Substitutions in a minibinder against a bacterial NAD-dependent epimerase/dehydratase

A glutamate on a helix, set beside a strand and a run of nonpolar side chains, is the most distinctive residue of this site on an NAD-dependent epimerase/dehydratase. The binder is a 75-residue miniprotein. Every structure and effect described here is predicted, and none rests on binding measurements.

Target sequence: MRCVMIGGTGAVGHATVEALLQIPELDHLTLLVRRETGLADERVSEHVGDLRDSATYRHHLDDHDTAICTLGVGEPTKMAKDEFRRIDHDMPFAFATACREAGVEHFLLLGSVGASASSQSFFLRTKGELEEAITGLGF

Starting binder: QREIRVEVREDGSVLVTLLGAPPGREPPPMALIPPRGVPPSRDVKIRIERLSENSVRVTVEYPDGSRRSVTIFYR

Co-folded model of the target and the binder:
Amino acid sequence: MRCVMIGGTGAVGHATVEALLQIPELDHLTLLVRRETGLADERVSEHVGDLRDSATYRHHLDDHDTAICTLGVGEPTKMAKDEFRRIDHDMPFAFATACREAGVEHFLLLGSVGASASSQSFFLRTKGELEEAITGLGF
Amino acid sequence: QREIRVEVREDGSVLVTLLGAPPGREPPPMALIPPRGVPPSRDVKIRIERLSENSVRVTVEYPDGSRRSVTIFYR
């Protein structure tokens, strides 16, 4: 399996990376990161860049069968709504779109319970809108 | 069509795996851990919801009622 991942430095992301590296069937893990992690594994490639712009990472998505998105704000109530939406909707959707265009077949999204595009909660509505948008990509 | 394997590990993390891919094409798992401030626990409740023909959501509930989920979109 060849996996590309965004959000690997967060709590869930870090736990997921550790689990992936224990799997013999993992052929390659590509990490899209804001800064170097210091991780040393012969199956791991890191690409450091501005993750707010998919043009900075789009050319690294070829030859992956799976994408994993663990982006998410740990304390959303301490953040402006525009910034929350950028991190928890816009960036994940741009990543999913670029992965779909590159031929990725499986997409794993860290979610939130109660996520719904019809939620009266801004945070849960934002997450629900993301899930609907990714559904529309047709993986 | 695709089966989900859920493994509660000794450290309290929950490994969610999508099964039934051709050999060498299986997607990697996601490892769920409790939200910040919630202690690890193996005493969890698992819910699996099929959202569409090619998507599924897995939810882990910890003893304090907090939850984590993953949504898997697959071919």
């Amino acid at each position: 399996m060849r996996c590309v991942m965004i959000g690997g430095t967060g709590a869930v992301g870090h736990a997921t990376v550790e689990a992936l590296l224990q799997i013999p069937e993992l052929d390659h893990l590509t990490l899209l990161v804001r800064r170097e992690t210091g991780l040393a594994d012969e199956r791991v490639s890191e690409h450091v860049g501005d993750l707010r712009d998919s043009a900075t990472y789009r050319h690294h998505l070829d030859d992956h069968d799976t994408a994993i998105c663990t982006l998410g704000v740990g304390e959303p109530t301490k953040m402006a709504k525009d910034e929350f939406r950028r991190i928890d909707h816009d960036m994940p959707f741009a990543f999913a779109t670029a992965c779909r265009e590159a031929g990725v077949e499986h997409f794993l999204l860290l979610g939130s319970v109660g996520a719904s595009a019809s939620s009266q909660s801004f945070f849960l509505r934002t997450k629900g809108e993301l899930e609907e948008a990714i559904t529309g990509l047709g993986f | 069509q695709r089966e989900i394997r859920v493994e509660v590990r000794e450290d309290g993390s929950v490994l969610v795996t999508l099964l039934g891919a051709p050999p060498g094409r299986e997607p990697p798992p996601m490892a769920l851990i409790p939200p910040r401030g919630v202690p690890p626990s193996r005493d969890v409740k698992i819910r699996i919801e099929r959202l569409s023909e090619n998507s599924v959501r897995v939810t882990v509930e910890y003893p304090d009622g907090s939850r984590r989920s993953v949504t898997i979109f697959y071919r």

That glutamate is target Glu131. The binder's last strand pairs with the target backbone from Phe107 to Gly111, while an earlier binder loop and strand lie against the target helix bearing Val12 and Thr16. All substitutions are in the binder. Each mutant is made from, and compared with, the best design so far, called the template.

1. R75K changes the binder's last residue, an arginine close to the like-charged target Arg100. Predicted affinity is about the same, and the starting design remains the template. The lysine forms a salt bridge and a backbone hydrogen bond with target Glu105, but these bring no evident advantage, perhaps because a chain end is mobile.

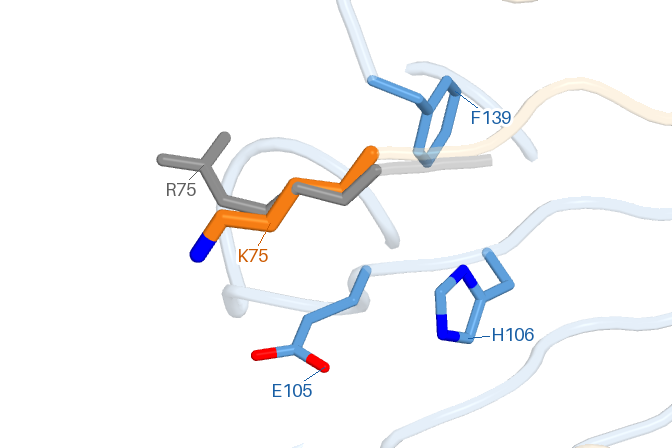
R75K, with the old side chain in gray, the new one in orange, and target Glu105, His106 and Phe139 in blue. Only one of the repeated predictions is pictured each time, with dashes for its possible hydrogen bonds; the discussion ignores those that don't recur across predictions.

2. R67E reverses a charge on the binder's last strand, where the arginine rests against target Val113. The mutant is predicted to bind more tightly and becomes the template. The glutamate also rests against Val113, so the local contact does not explain the gain. Elsewhere, binder Arg9 gains a hydrogen bond to target Gln22, and binder Met30 and Ala31 pack against target Leu109 and Thr16, respectively. A small adjustment of the whole interface may be responsible.

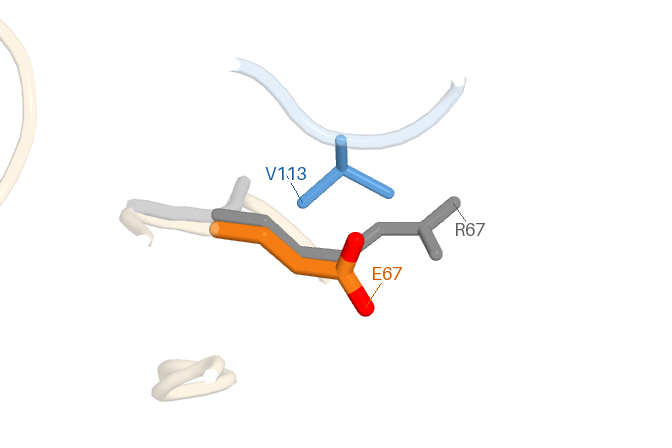
R67E beside target Val113.

3. E26P, I33T and T71K come together. In the binder, loop residue Glu26 grazes target Met1, and Ile33 lies against target Ala11 and Val12. Binder Thr71 pairs with the backbone of target Leu109 and hydrogen-bonds to Glu131. The set is expected to reduce affinity sharply. The pose shifts: the lysine forms a salt bridge with Glu131 but pairs with target Gly111 instead of Leu109, the new threonine only brushes the helix, and the proline has no steady partner. Altered strand pairing and lost nonpolar contact could both contribute.

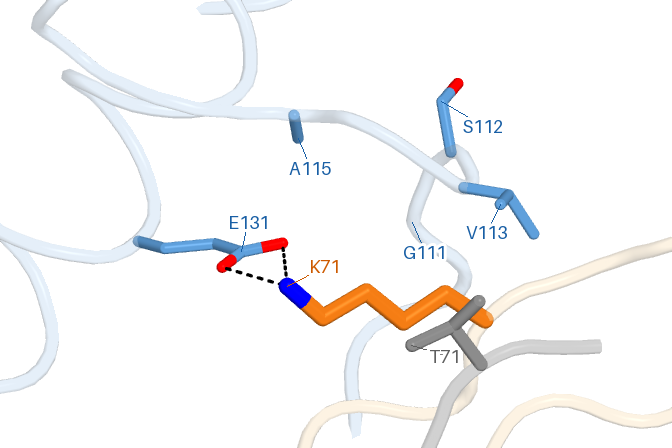
T71K near target Gly111, Val113 and Glu131, with the old binder laid onto the new pose.

4. M30F replaces a strand methionine nestled among target Val12, Thr70, Leu108, Leu109 and Leu110. Weaker binding is predicted. The phenylalanine keeps most of these neighbors, trading Leu109 for target Ile68, while the bond from binder Arg9 to target Gln22 disappears. A rigid ring probably adapts to this hollow less well than a flexible chain.

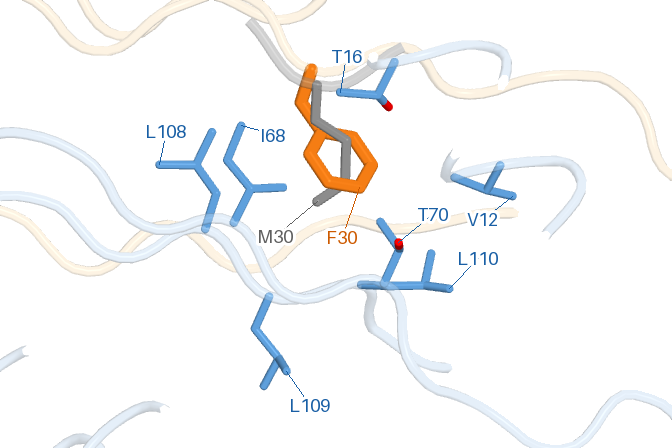
M30F among target Val12, Ile68, Thr70, Leu108 and Leu110.

5. A21S, S69P and Y74F alter three binder residues. Ala21 has no steady partner, Ser69 hydrogen-bonds to the backbone of target Gly111 and Ser112, and Tyr74 lightly contacts target Glu105, His106 and Phe139. This mutant is predicted to bind much more weakly. The new serine just reaches His106, and the phenylalanine behaves like the tyrosine. The proline keeps a backbone bond to Gly111 but loses the serine's other hydrogen bonds. With neither a hydroxyl nor a backbone NH, it is the likeliest cause, though it is not tested alone.

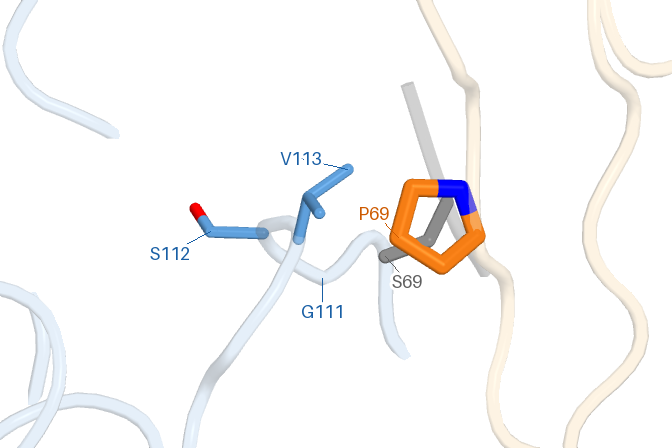
S69P beside target Gly111, Ser112 and Val113.

6. R2L removes an arginine near the binder's N terminus that hydrogen-bonds to target His106. The substitution is expected to reduce affinity. Leucine finds no steady contact, and although binder Arg75 picks up a bond to His106, binder Arg9 loses target Gln22. The arginine's reach and polar tip seem useful in this template.

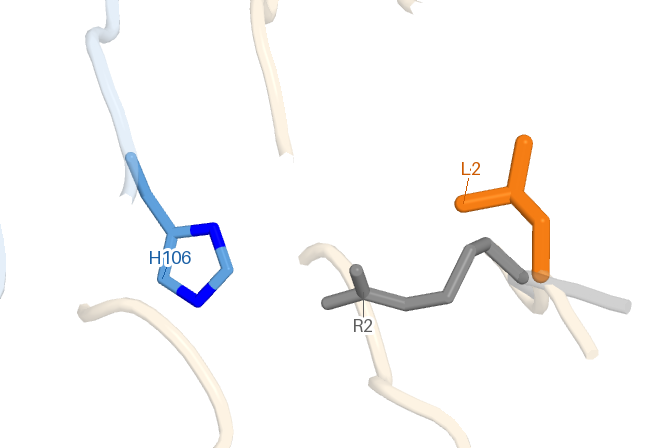
R2L near target His106.

7. P29D changes a binder loop proline that leans on target Ile23. Predicted affinity falls steeply. The aspartate still touches Ile23, but binder Pro27, Pro28 and Met30 each lose a contact. Placing a carboxylate against a nonpolar surface probably costs it favorable hydration and unsettles the loop.

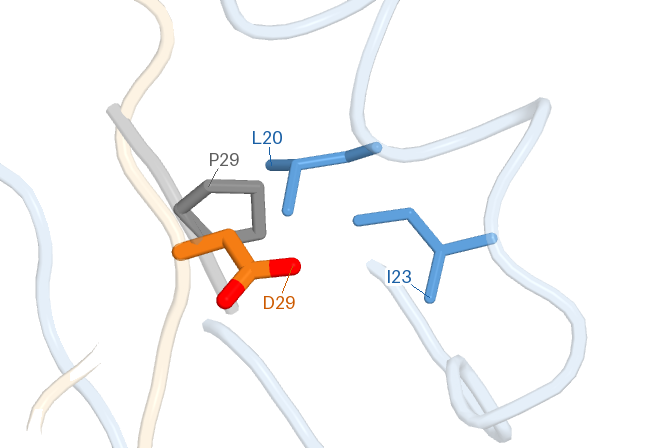
P29D next to target Leu20 and Ile23.

8. T59S trims a methyl group from a binder strand residue that only skims target Val113. No clear change in binding is predicted, and the template stays. Serine skims Val113 too, and the small gains and losses elsewhere apparently balance.

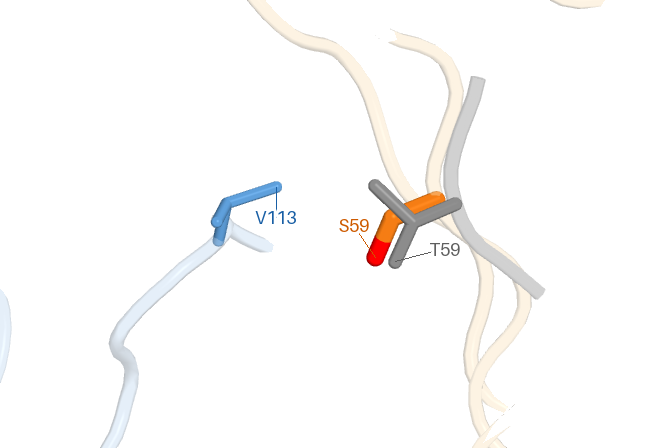
T59S near target Val113.

9. R9E reverses the charge of the first-strand arginine that hydrogen-bonds to target Gln22. The mutant is predicted to bind far more weakly. It cannot be placed on the target with confidence, so its contacts are unknown. Glutamate is shorter and cannot donate a hydrogen bond as arginine does, but that alone hardly explains so large a loss.

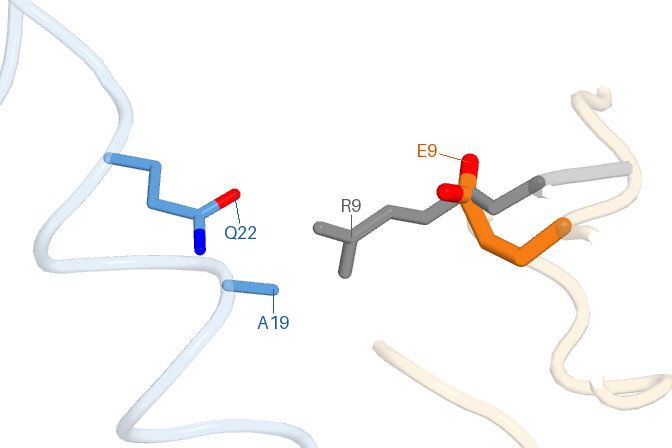
R9E near target Ala19 and Gln22, with the mutant laid onto the template's pose.

10. R25Y, P28L and L32F change the binder's loop and the strand after it. Arg25 lightly contacts target Asp65, Glu105 and His106; Pro28 sits among target Met1, Cys3, Leu20 and Thr66; and Leu32 grazes target Val12 and Leu110. Together they are expected to reduce affinity greatly. The tyrosine hydrogen-bonds to Glu105, but the new leucine retains only Met1 and the phenylalanine has no steady partner. Losing the compact proline's fit may matter most, although the effects cannot be separated.

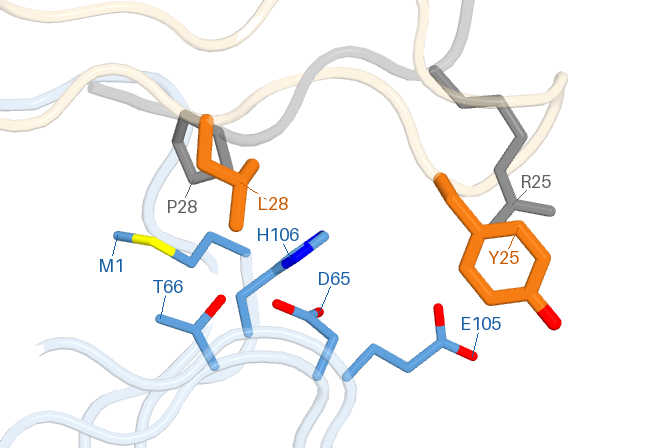
P28L and R25Y near target Met1, Thr66, Glu105 and His106, with the old binder laid onto the new pose.

11. E26K, I33L and R68N are combined. Binder Glu26 grazes target Met1, binder Ile33 contacts target Ala11 and Val12, and binder Arg68 just reaches Val12. The mutant is predicted to bind more weakly. The lysine still grazes Met1, the leucine exchanges Val12 for target Ala15, and the asparagine brushes target Val113. Binder Ala31 also loses its packing against target Thr16, suggesting a looser fit along the helix that cannot be assigned to one substitution.

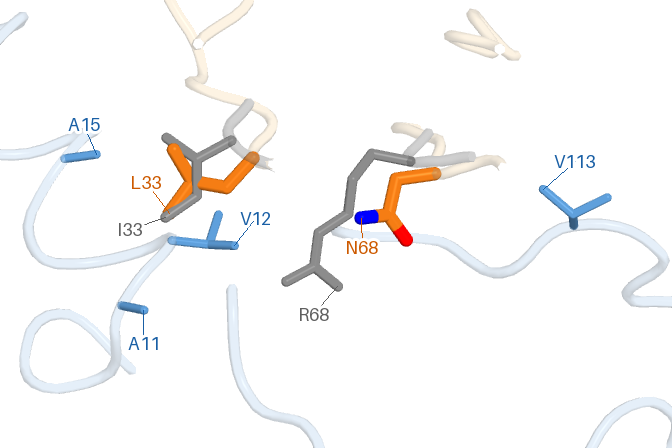
I33L and R68N near target Ala11, Val12, Ala15 and Val113.

12. R75E returns to the binder's last residue, which in this template lies against target Glu105 and shares a backbone hydrogen bond with it. Lower affinity is expected. The new glutamate keeps only light contact with Glu105 and target Phe139. Since lysine was tolerated here, repulsion between the two glutamates is a plausible reason.

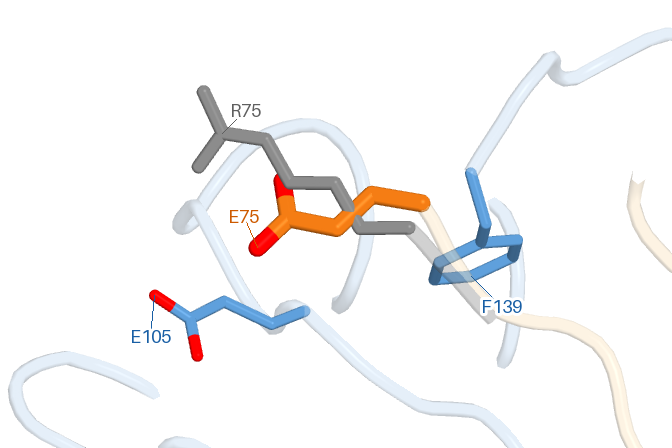
R75E near target Glu105 and Phe139.

13. R57E changes the binder strand arginine that forms a salt bridge with target Glu131. The substitution is expected to reduce affinity. A negative charge now sits close to Glu131, so an attraction has probably become a repulsion, which a new contact between binder Leu18 and target His106 does not offset.

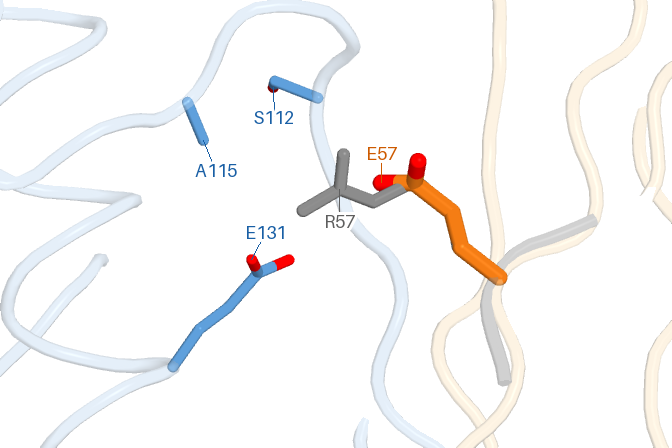
R57E near target Ser112, Ala115 and Glu131.

14. P29I revisits the binder proline resting on target Ile23. Tighter binding is predicted, and this mutant, which also carries R67E, becomes the template. The isoleucine settles against target Leu20, while binder Pro27 and Pro28 give up some contacts. Taken with the aspartate result, this suggests that the surface suits a nonpolar side chain and does not require the proline ring.

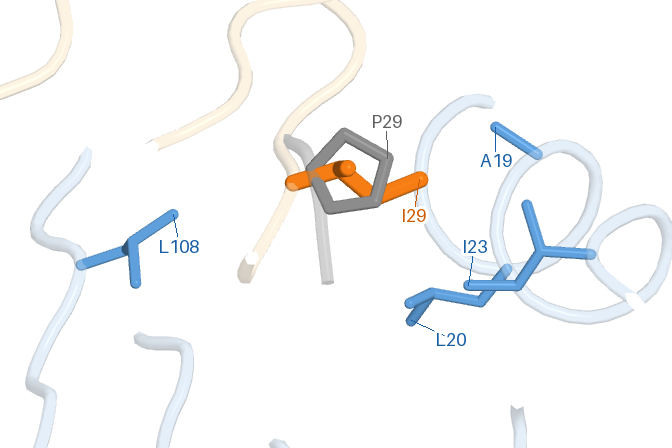
P29I among target Ala19, Leu20, Ile23 and Leu108.

15. R47Q, R57L and E67I remove three charges from binder strands. Arg47 skims target Val113, Arg57 forms the salt bridge with target Glu131, and Glu67 rests against Val113. This mutant is predicted to bind more weakly. The isoleucine keeps the Val113 contact, but neither the glutamine nor the leucine has a steady partner. Loss of the salt bridge is a likely contributor, consistent with R57E.

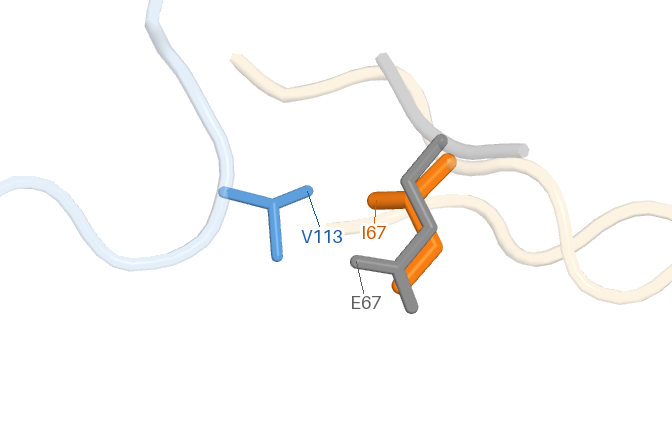
E67I beside target Val113.

16. A31L enlarges a binder strand alanine that lies against target Ala15 and makes a backbone hydrogen bond to target Thr16. Much weaker binding is predicted, and no reliable pose emerges. The strand probably runs too close to the helix here to admit a leucine.

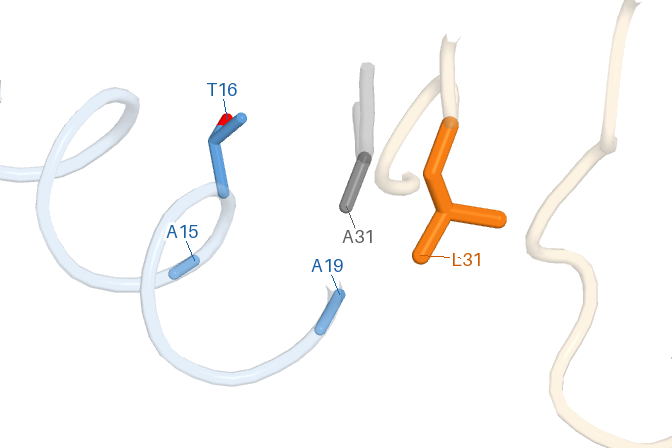
A31L near target Ala15, Thr16 and Ala19.

17. L32V, I72V and F73V shorten three binder strand residues. Leu32 grazes target Val12 and Leu110, and Ile72 contacts target Leu108. Phe73 pairs with the backbone of target Phe107 and lies against that residue and target Ile134 and Thr135. The set is expected to enhance affinity, and all three enter the template. The pose shifts, bringing binder Val32 against target Ala19, Leu20 and Ile23 and moving binder Met30 from its hollow to target His106. Binder Val72 only brushes Phe107, while binder Val73 keeps the backbone pairing and meets target Ile134, Gly138 and Phe139. Smaller side chains that favor strands may permit this new fit, but none can be credited individually.

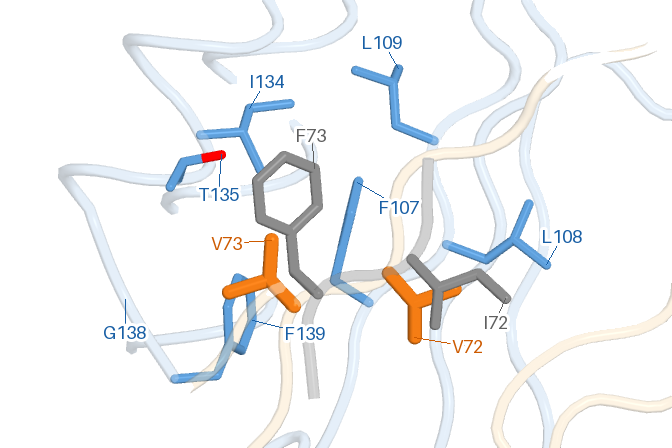
F73V and I72V near target Phe107, Leu108, Ile134 and Phe139.

18. A31V, T71R and V73F enlarge three binder residues. Ala31 now contacts target Leu108, Thr71 bonds to target Glu131 and the Leu109 backbone, and Val73 meets target Ile134, Gly138 and Phe139. The mutant is predicted to bind far more weakly. The arginine forms a salt bridge with Glu131 and a hydrogen bond to target Thr135, and the phenylalanine regains its former neighbors. However, binder Val31 moves to target Ala19, and binder Val32 loses Ala19 and Leu20. The added bulk seems to undo the new fit against the helix.

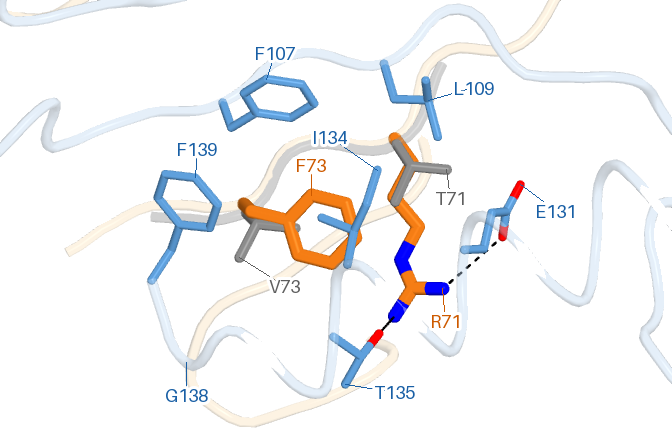
V73F and T71R near target Phe107, Leu109, Glu131 and Thr135.

The best design is mutant 17, carrying R67E, P29I, L32V, I72V and F73V. Its modelled interface is confident, and it is predicted to bind far more tightly than the starting design.

Final binder: QREIRVEVREDGSVLVTLLGAPPGREPPIMAVIPPRGVPPSRDVKIRIERLSENSVRVTVEYPDGSERSVTVVYR

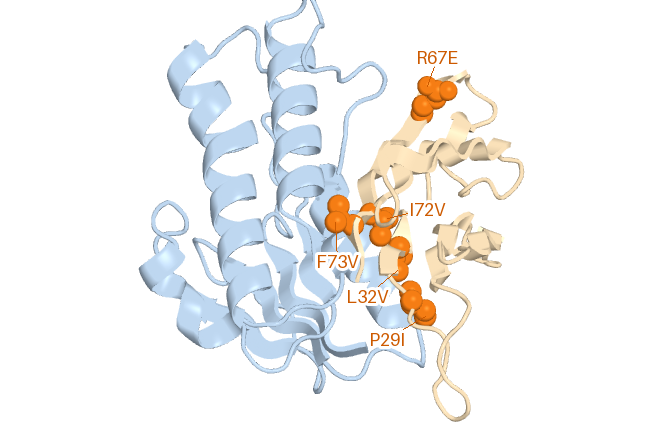
The final complex, with the target in pale blue, the binder in pale orange, and side chains that differ from the start as orange spheres.

The predictions favor a binder that extends the target's sheet, with binder Ser69, Thr71 and Val73 pairing with target Gly111, Leu109 and Phe107, respectively. They favor meeting target Glu131 with binder Arg57 and the small hydroxyl-bearing Thr71. Both mutants with a long basic residue at binder position 71 fare badly despite a new salt bridge, though each has other substitutions. At the edges, the favored binder has Arg9 near target Gln22, Glu67 beside target Val113, and a basic last residue near target Glu105.

For the nonpolar surface, the predictions favor modest aliphatic side chains in the binder: isoleucine at 29, alanine at 31, and valines at 32, 72 and 73, which are supported only as a set. They argue against acidic residues at binder positions 9, 29, 57 and 75, against leucine at 2 or 31 and phenylalanine at 30, and, less certainly, against proline in the pairing strand.